A tryptophan on a target helix was the landmark of this site, lying beside a valine and an alanine in a nonpolar patch bordered by charged residues. The target was a HEPN domain-containing protein from Polyangiaceae, and the starting design was a 67-residue minibinder that faced it with two helices. All structures and outcomes here were computed, and none was tested experimentally.

Target sequence: MARSSALTLSTKAADLLSAALRHVRDAEHLLDPAAGYTSPDQAYHLAGYGPECARKATVSLRWLDQAIGHGVETSAADVTAFMLDLDPLARRYDVPMDAARCSALSAWRVEARYQRTGARSRSEAQALCQEAREVVDSVAVALWADGRIAEGHTPW

Starting binder: MKKIEKIIEELDEAAEDLREHIDKFVKREDKGDVDEEDAAEYYKERRKKIKKILRLFYELKKELAKQ

Predicted structure:
């Protein structure tokens, strides 16, 4: 008997989840000595996008994107806060990323892409990748358990 | 073949267990019946259930690769 009667993810949400997993996988690859080329700076930068994409996959951002495209304008920060307060799916799949649980992830900023080469150590990038992997996997597994990932499309 | 079926059965059970764990917490949260310690324990147990599912997927893929 099945996992549930919940609706599968929209194409956009499935794409966001796929991107979340890719960002973490690519970051982990850039830290792998066996890969022949490593870049802690780029691994650090990429890994931070994983949790953001995963969170966006759990909200009704598709209806919001359509609403924005049909003339509704709101700031991204205001929209995100509003949706997390009112979107039951976003709340159901929320994963805490506070500093006590996710210290590296809570410090991550998109401006990392502008930092000098060598700004991030291997250990800093590794810590971020581990936290990002846990967040992304936690979201993906919960979505899978609810039957929202189409059969044959499990990411593991 | 029996090993793969066993793993799939365990995955189905683990998925149901995770769904029930989340459902119970959401219902308590909707009633305002959750403090910070309750939430911390919820996420701790959720993490364990998620890790079990990830391990089962790993074993399933390993067994499927033998075919």
């Amino acid at each position: 008997m099945a996992r549930s009667s919940a609706l599968t993810l929209s194409t956009k949400a499935a794409d966001l989840l796929s991107a979340a997993l890719r960002h973490v996988r690519d970051a982990e690859h850039l830290l792998d000595p066996a890969a022949g080329y490593t870049s802690p700076d780029q691994a650090y930068h990429l890994a931070g996008y994983g949790p953001e994409c995963a969170r966006k996959a759990t909200v009704s951002l598709r209806w919001l994107d359509q609403a924005i495209g049909h003339g509704v304008e709101t700031s991204a920060a205001d929209v995100t806060a509003f949706m997390l307060d009112l979107d039951p799916l976003a709340r159901r799949y929320d994963v805490p990323m506070d500093a006590a649980r996710c210290s590296a992830l809570s410090a991550w900023r998109v401006e990392a892409r502008y930092q000098r080469t060598g700004a991030r150590s291997r250990s800093e990038a590794q810590a971020l990748c581990q936290e990002a992997r846990e967040v992304v996997d936690s979201v993906a597994v919960a979505l899978w358990a609810d039957g929202r990932i189409a059969e044959g499309h499990t990411p593991w | 073949m029996k090993k793969i079926e066993k793993i799939i059965e365990e995955l189905d059970e683990a998925a149901e267990d995770l769904r029930e764990h989340i459902d119970k917490f959401v219902k308590r949260e909707d009633k305002g019946d959750v403090d910070e310690e309750d939430a911390a324990e919820y996420y701790k147990e959720r993490r364990k259930k998620i890790k079990k599912i990830l391990r089962l997927f790993y074993e399933l893929k390993k067994e499927l690769a033998k075919q």

Each round applied swaps to the parent sequence, the best binder up to that point.

Round 1 made R46W and R47Q, and this form was predicted to perform far worse than the parent sequence. Binder R46 had hydrogen-bonded to the backbone of target D94, and R47 had formed a salt bridge with target E134. The variant could not be placed reliably, so the loss of those polar links was only a possible cause.

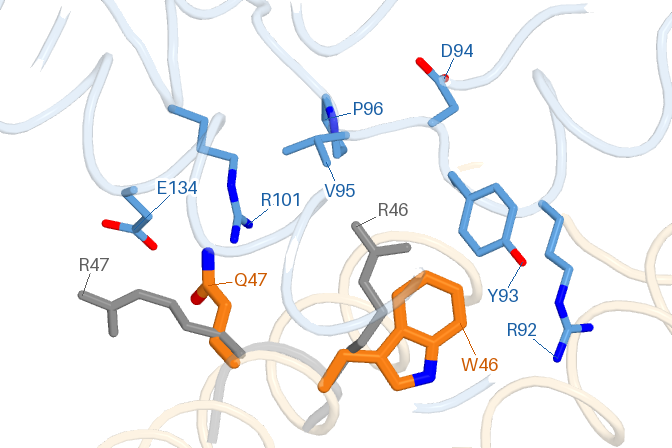
R46W and R47Q overlaid on the earlier pose near target D94 and E134, with old side chains gray, new ones orange and target residues blue. Throughout, dashed lines are the polar contacts of just the one model drawn; the description keeps to bonds found in a majority of the models.

Round 2 paired R46H with L54F, which seemed to hurt predicted binding badly. Binder L54 had rested against target D137, V141 and W156. No dependable pose emerged, but histidine may have fallen short of the backbone that arginine reached, or phenylalanine may have fitted the leucine's space poorly.

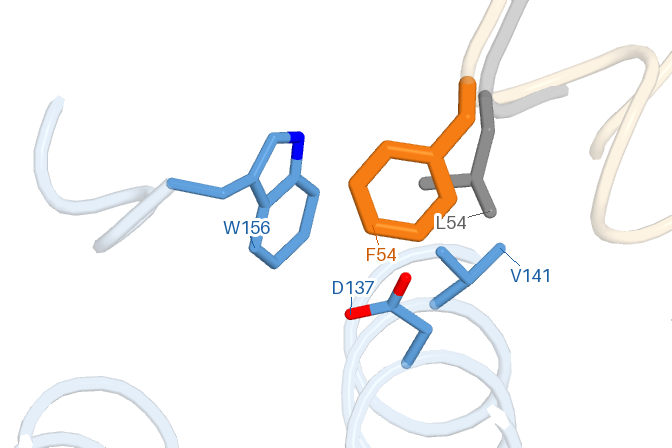
L54F beside target D137, V141 and W156.

In round 3, predicted binding strength for L18A with I53F was far lower than for the parent sequence. Binder L18 and I53 had met target V141 from different helices, also touching A145 and W144 respectively. Shrinking one and enlarging the other plausibly spoiled that shared fit, although the new arrangement remained uncertain.

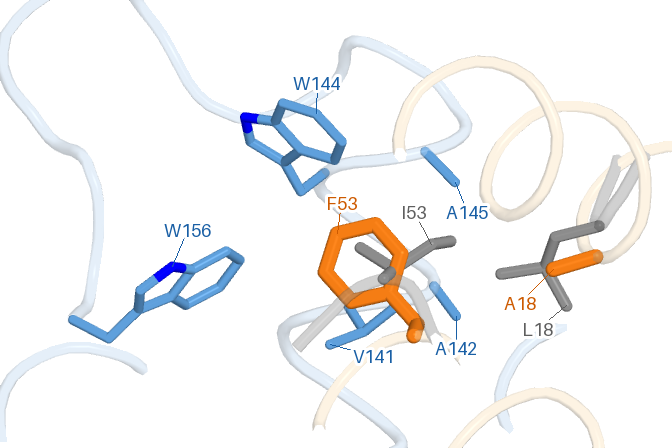
I53F and L18A around target V141, W144 and A145.

Round 4 combined L11F, A15M, Y43F and L54Q, and the modelled variant fared far worse against the target. Binder L11 and A15 had lain against target W144, Y43 against P96, and L54 against the V141 patch. With no trustworthy pose, crowding near W144 could not be separated from added polarity at binder position 54.

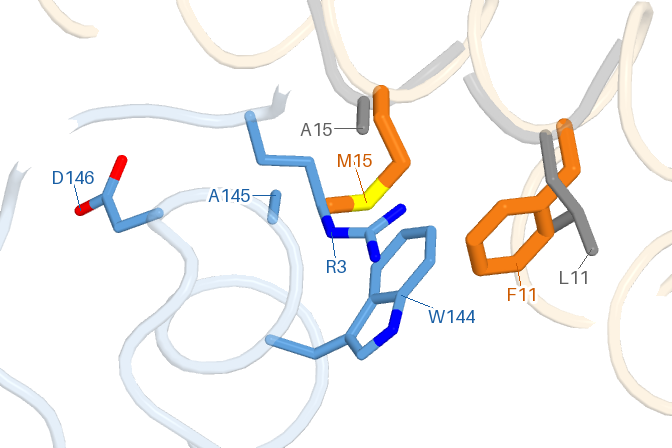
A15M and L11F overlaid on the earlier pose near target W144 and A145.

Round 5 introduced A40D and K61H, which seemed to help predicted binding. On the binder's second helix, A40 had made no lasting contact, whereas D40 formed a salt bridge with target R101. H61 gave up the contact that K61 had made with target W156. The new charge pair was the likelier source of the gain, though neither swap was tested alone. Both entered the parent sequence.

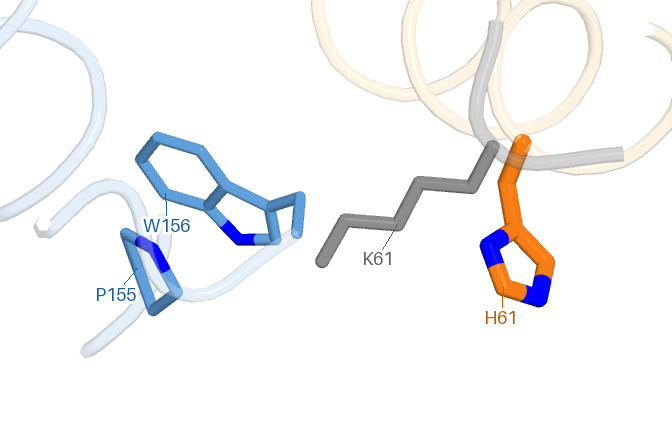
K61H beside target P155 and W156.

Round 6 tried L11V, E29L, R46S and R47K, and computed binding strength fell far below that of the updated parent. The old side chains had touched target W144, paired with R91, bonded to the D94 backbone and paired with E134, in that order. The variant had no clear placement, but leucine could not have kept a salt bridge, and serine probably lacked arginine's reach.

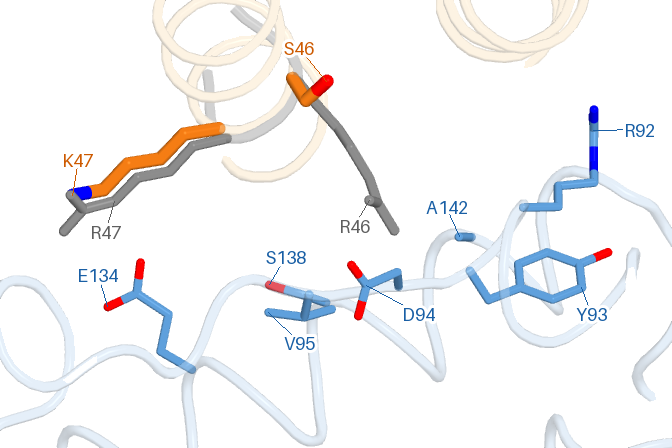
R46S and R47K overlaid on the earlier pose near target D94 and E134.

In round 7, the D12L and F57E form was predicted to perform far worse. Binder D12 had only grazed target R3, and L12 found no steady partner. F57 had covered both target W144 and W156, while E57 touched and hydrogen-bonded to W156 but lost W144. This suggested that a hydrogen bond was poor compensation for an aromatic ring against the tryptophans.

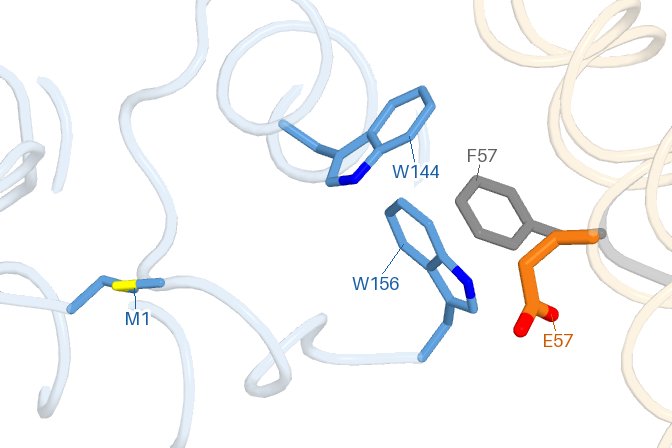
F57E beside target W144 and W156.

Round 8 brought Y43H and L54E, which appeared to weaken modelled binding sharply. Binder Y43 had leaned on target P96, and L54 on D137, V141 and W156. A glutamate there would have put negative charge beside an aspartate and nonpolar surface, a reasonable explanation that no reliable pose was available to support.

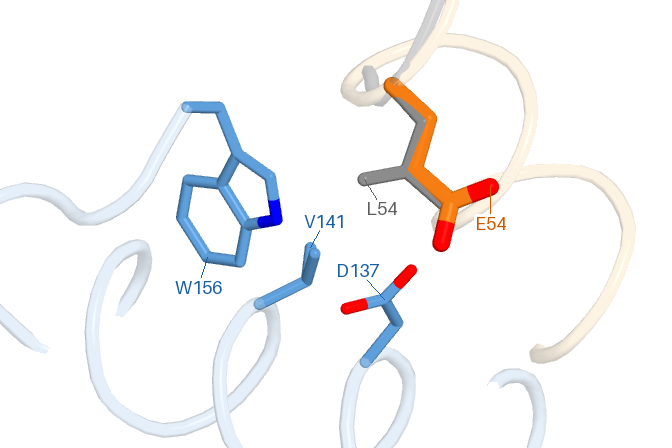
L54E overlaid on the earlier pose near target D137, V141 and W156.

For round 9, with D12Y, A15M, R46N and F57L, expected binding strength was far below the parent's. The swaps altered binder A15 and F57, both in contact with target W144, and shortened the side chain that had reached the D94 backbone. The complex was too uncertain to show which mattered most.

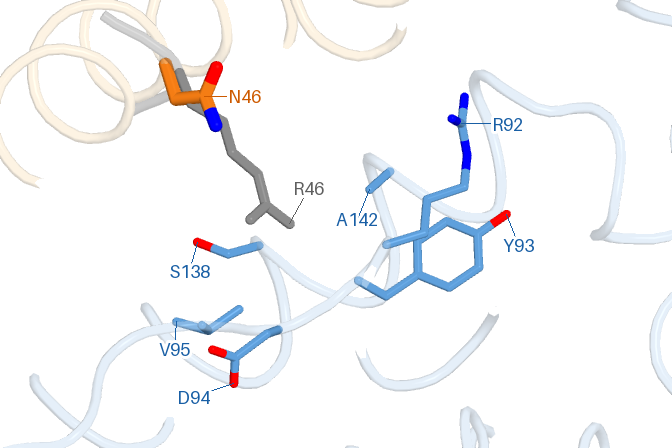
R46N overlaid on the earlier pose near target Y93, D94 and S138.

Round 10 made V26L, E29K, D38S and I50T, and this form was predicted to outperform the parent sequence. On the first helix, V26 had only brushed target R91, while the longer L26 settled against R91 and R92. Reversing the charge at position 29 traded a salt bridge with target R91 for one with D85. Position 38 had no steady contact before or after.

On the second helix, T50 kept the isoleucine's contacts with target S138 and V141 and added D137, so a small, partly polar side chain seemed to suit this edge of the patch. Binder L18 also gained target A142, and R46 now lay against target Y93 and bonded to its backbone. No single swap could be credited, and all four were carried forward.

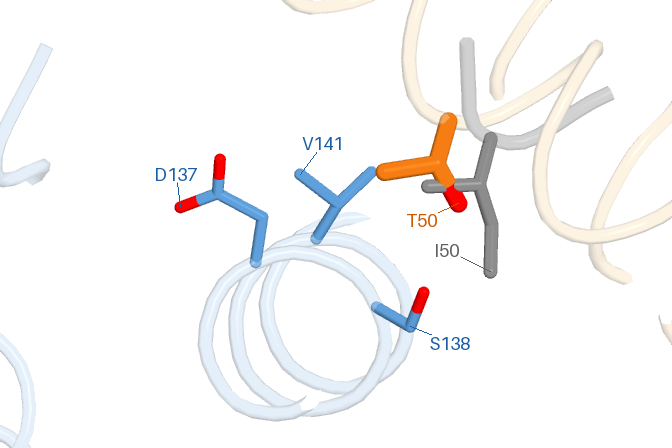
I50T beside target D137, S138 and V141.

Round 11 tested R19K and R46F, which seemed to damage predicted binding severely. In the new parent, R19 had hydrogen-bonded to the backbone of target A145, and R46 to that of Y93, D94 and S138. Arginine can donate hydrogen bonds across a broad, flat tip, which lysine imitates only partly and phenylalanine not at all. That may have been why no convincing pose appeared.

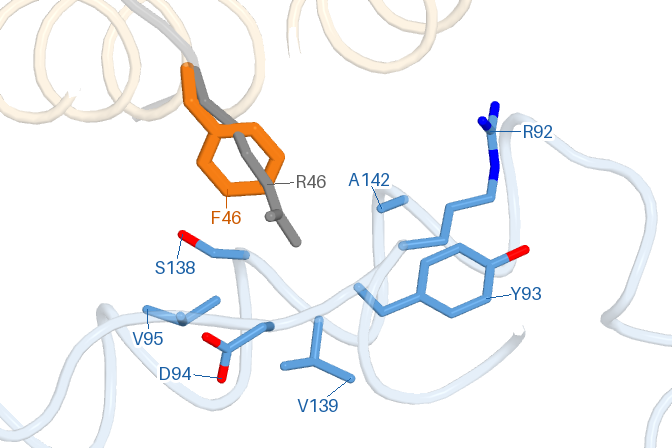
R46F overlaid on the earlier pose near target Y93, D94 and S138.

In round 12, I22L, L26G, R46Y and I53H gave far lower computed binding strength. Binder L22 still met target R92, and H53 still met V141 and W144, but G26 lost R91 and R92. Y46 lay against target V95 and A142 without the arginine's backbone bonds. Binder L11 and A15 also slipped off W144, and T50 off D137. New hydrogen bonds from binder Y43 to target D94 and from T50 to S138 apparently could not offset these losses.

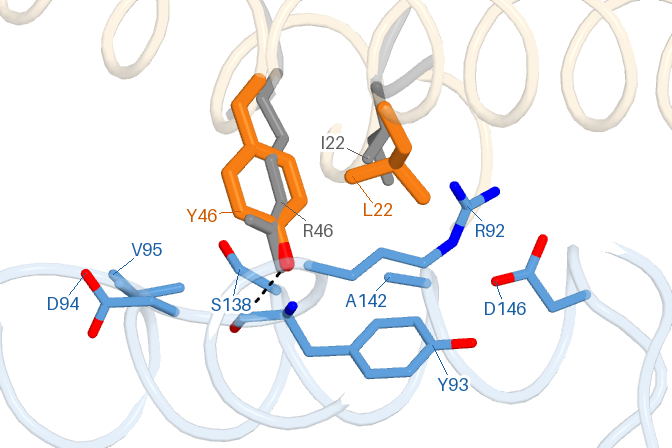
R46Y and I22L near target R92, V95 and A142.

Round 13 made A15T and K29W, a form predicted to do worse than the parent sequence. T15 kept target W144 and A145 and added R3, while W29 exchanged the D85 salt bridge for contact with target L84 and R91. Binder L11 lost W144, and L18 lost A142. Binder R19 traded its bond to the A145 backbone for a salt bridge with D146 and came near the like-charged target R92. The extra bulk may have shifted the first helix.

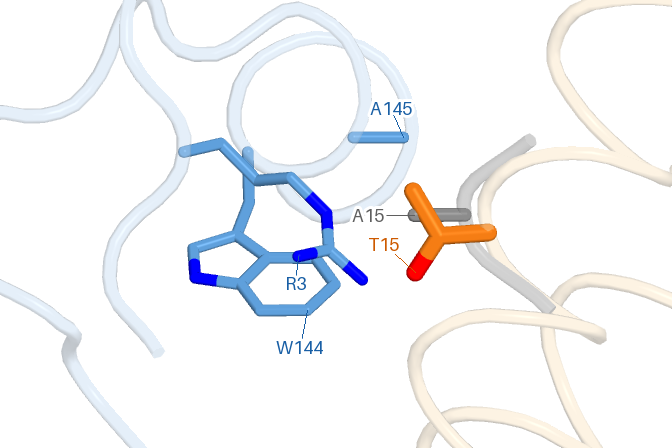
A15T beside target R3, W144 and A145.

Round 14 combined A39W, R46N, T50M and L54K, which seemed to hurt modelled binding greatly. Binder A39 had scarcely reached target R101, but R46 had held the target backbone, and T50 and L54 had both sat on D137 and V141. Disturbing those central contacts was the more plausible cause, though the variant's position was unresolved.

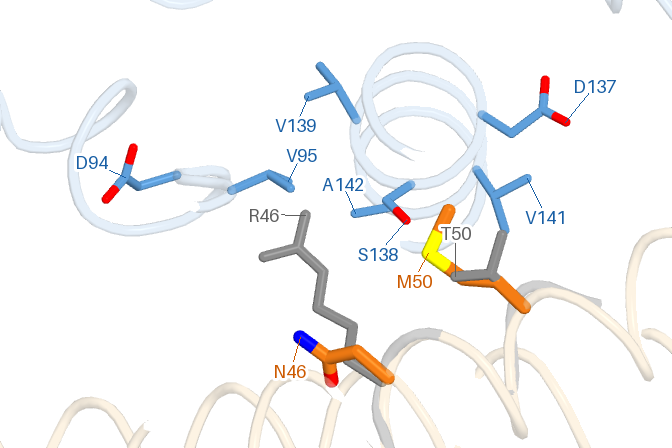
R46N and T50M overlaid on the earlier pose near target D94, S138 and V141.

In round 15, predicted binding strength for D12E with E36F was about level with the parent's. Binder position 12 stayed without a steady partner. E36 had only skimmed target R101, whereas F36 rested on A100 and R101 and made a backbone hydrogen bond to R101. The contacts did not explain why this brought no gain, and the swaps were not kept.

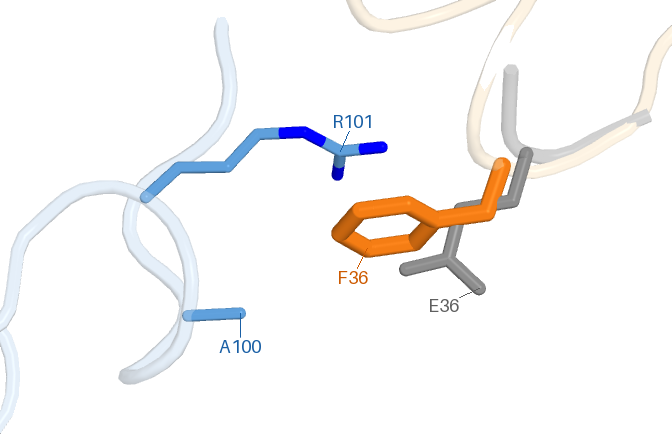
E36F beside target A100 and R101.

Round 16 made A15G, K31A, E41A and R47A, and this form was predicted to perform on a par with the parent sequence. G15 retained only faint contact with target W144 and A145, A47 lost target E134, and positions 31 and 41 stayed outside the interface. Binder R19 again exchanged its A145 bond for a D146 salt bridge. R47 thus looked dispensable here, which pointed toward the accompanying swaps in rounds 1 and 6. The parent was retained.

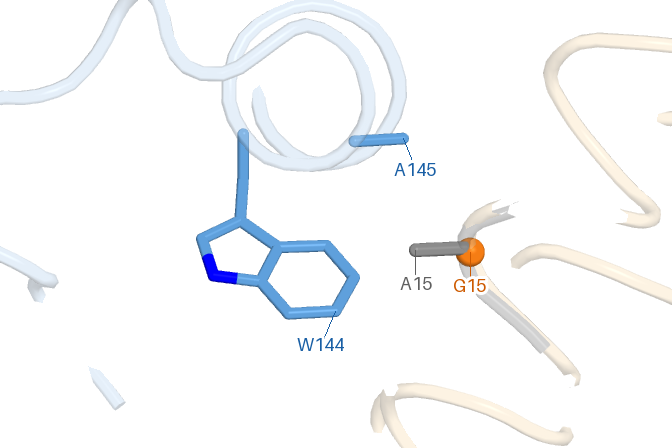
A15G beside target W144 and A145.

The best design carried V26L, E29K, D38S, A40D, I50T and K61H from rounds 5 and 10. It was predicted to bind far better than the start, with a confidently modelled interface.

Final binder: MKKIEKIIEELDEAAEDLREHIDKFLKRKDKGDVDEESADEYYKERRKKTKKILRLFYELHKELAKQ

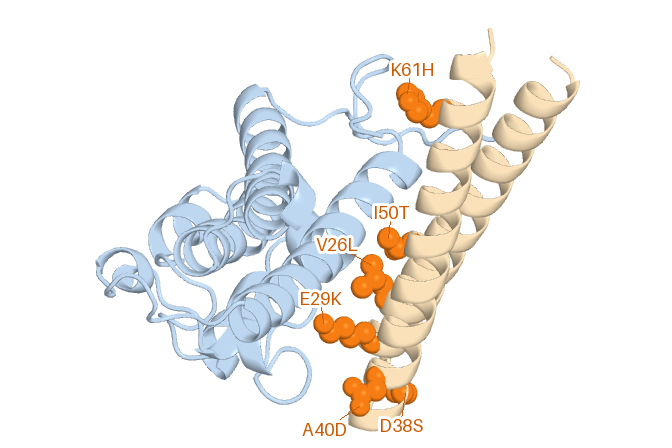
The final complex, with the target pale blue, the binder pale orange and side chains changed from the start as orange spheres.

Overall, the predictions favored a closely fitted nonpolar face over target V141, W144, A145 and W156. It consisted of aliphatic binder L11, L18, I53 and L54, a small residue at 15 and aromatic F57, with T50 at its polar edge. They also favored arginine at 46, bonding to the backbone of target Y93, D94 and S138. Every variant that replaced R46 or L54 fared far worse, though always with other swaps present.

Around that center, the favored binder set R19 against target A145 and D146, I22 and L26 against R92, and Y43 against P96. Complementary charges lined the rim, pairing binder D23, D30 and D40 with target R92, R91 and R101, and binder K29 with target D85. Binder positions 12, 31, 36, 41 and 47 appeared tolerant of some change. Within the limits of grouped swaps, the predictions argued against replacing R46, adding bulk at 15, placing rings at 53 or 54, and putting polar or charged side chains at 54 or 57.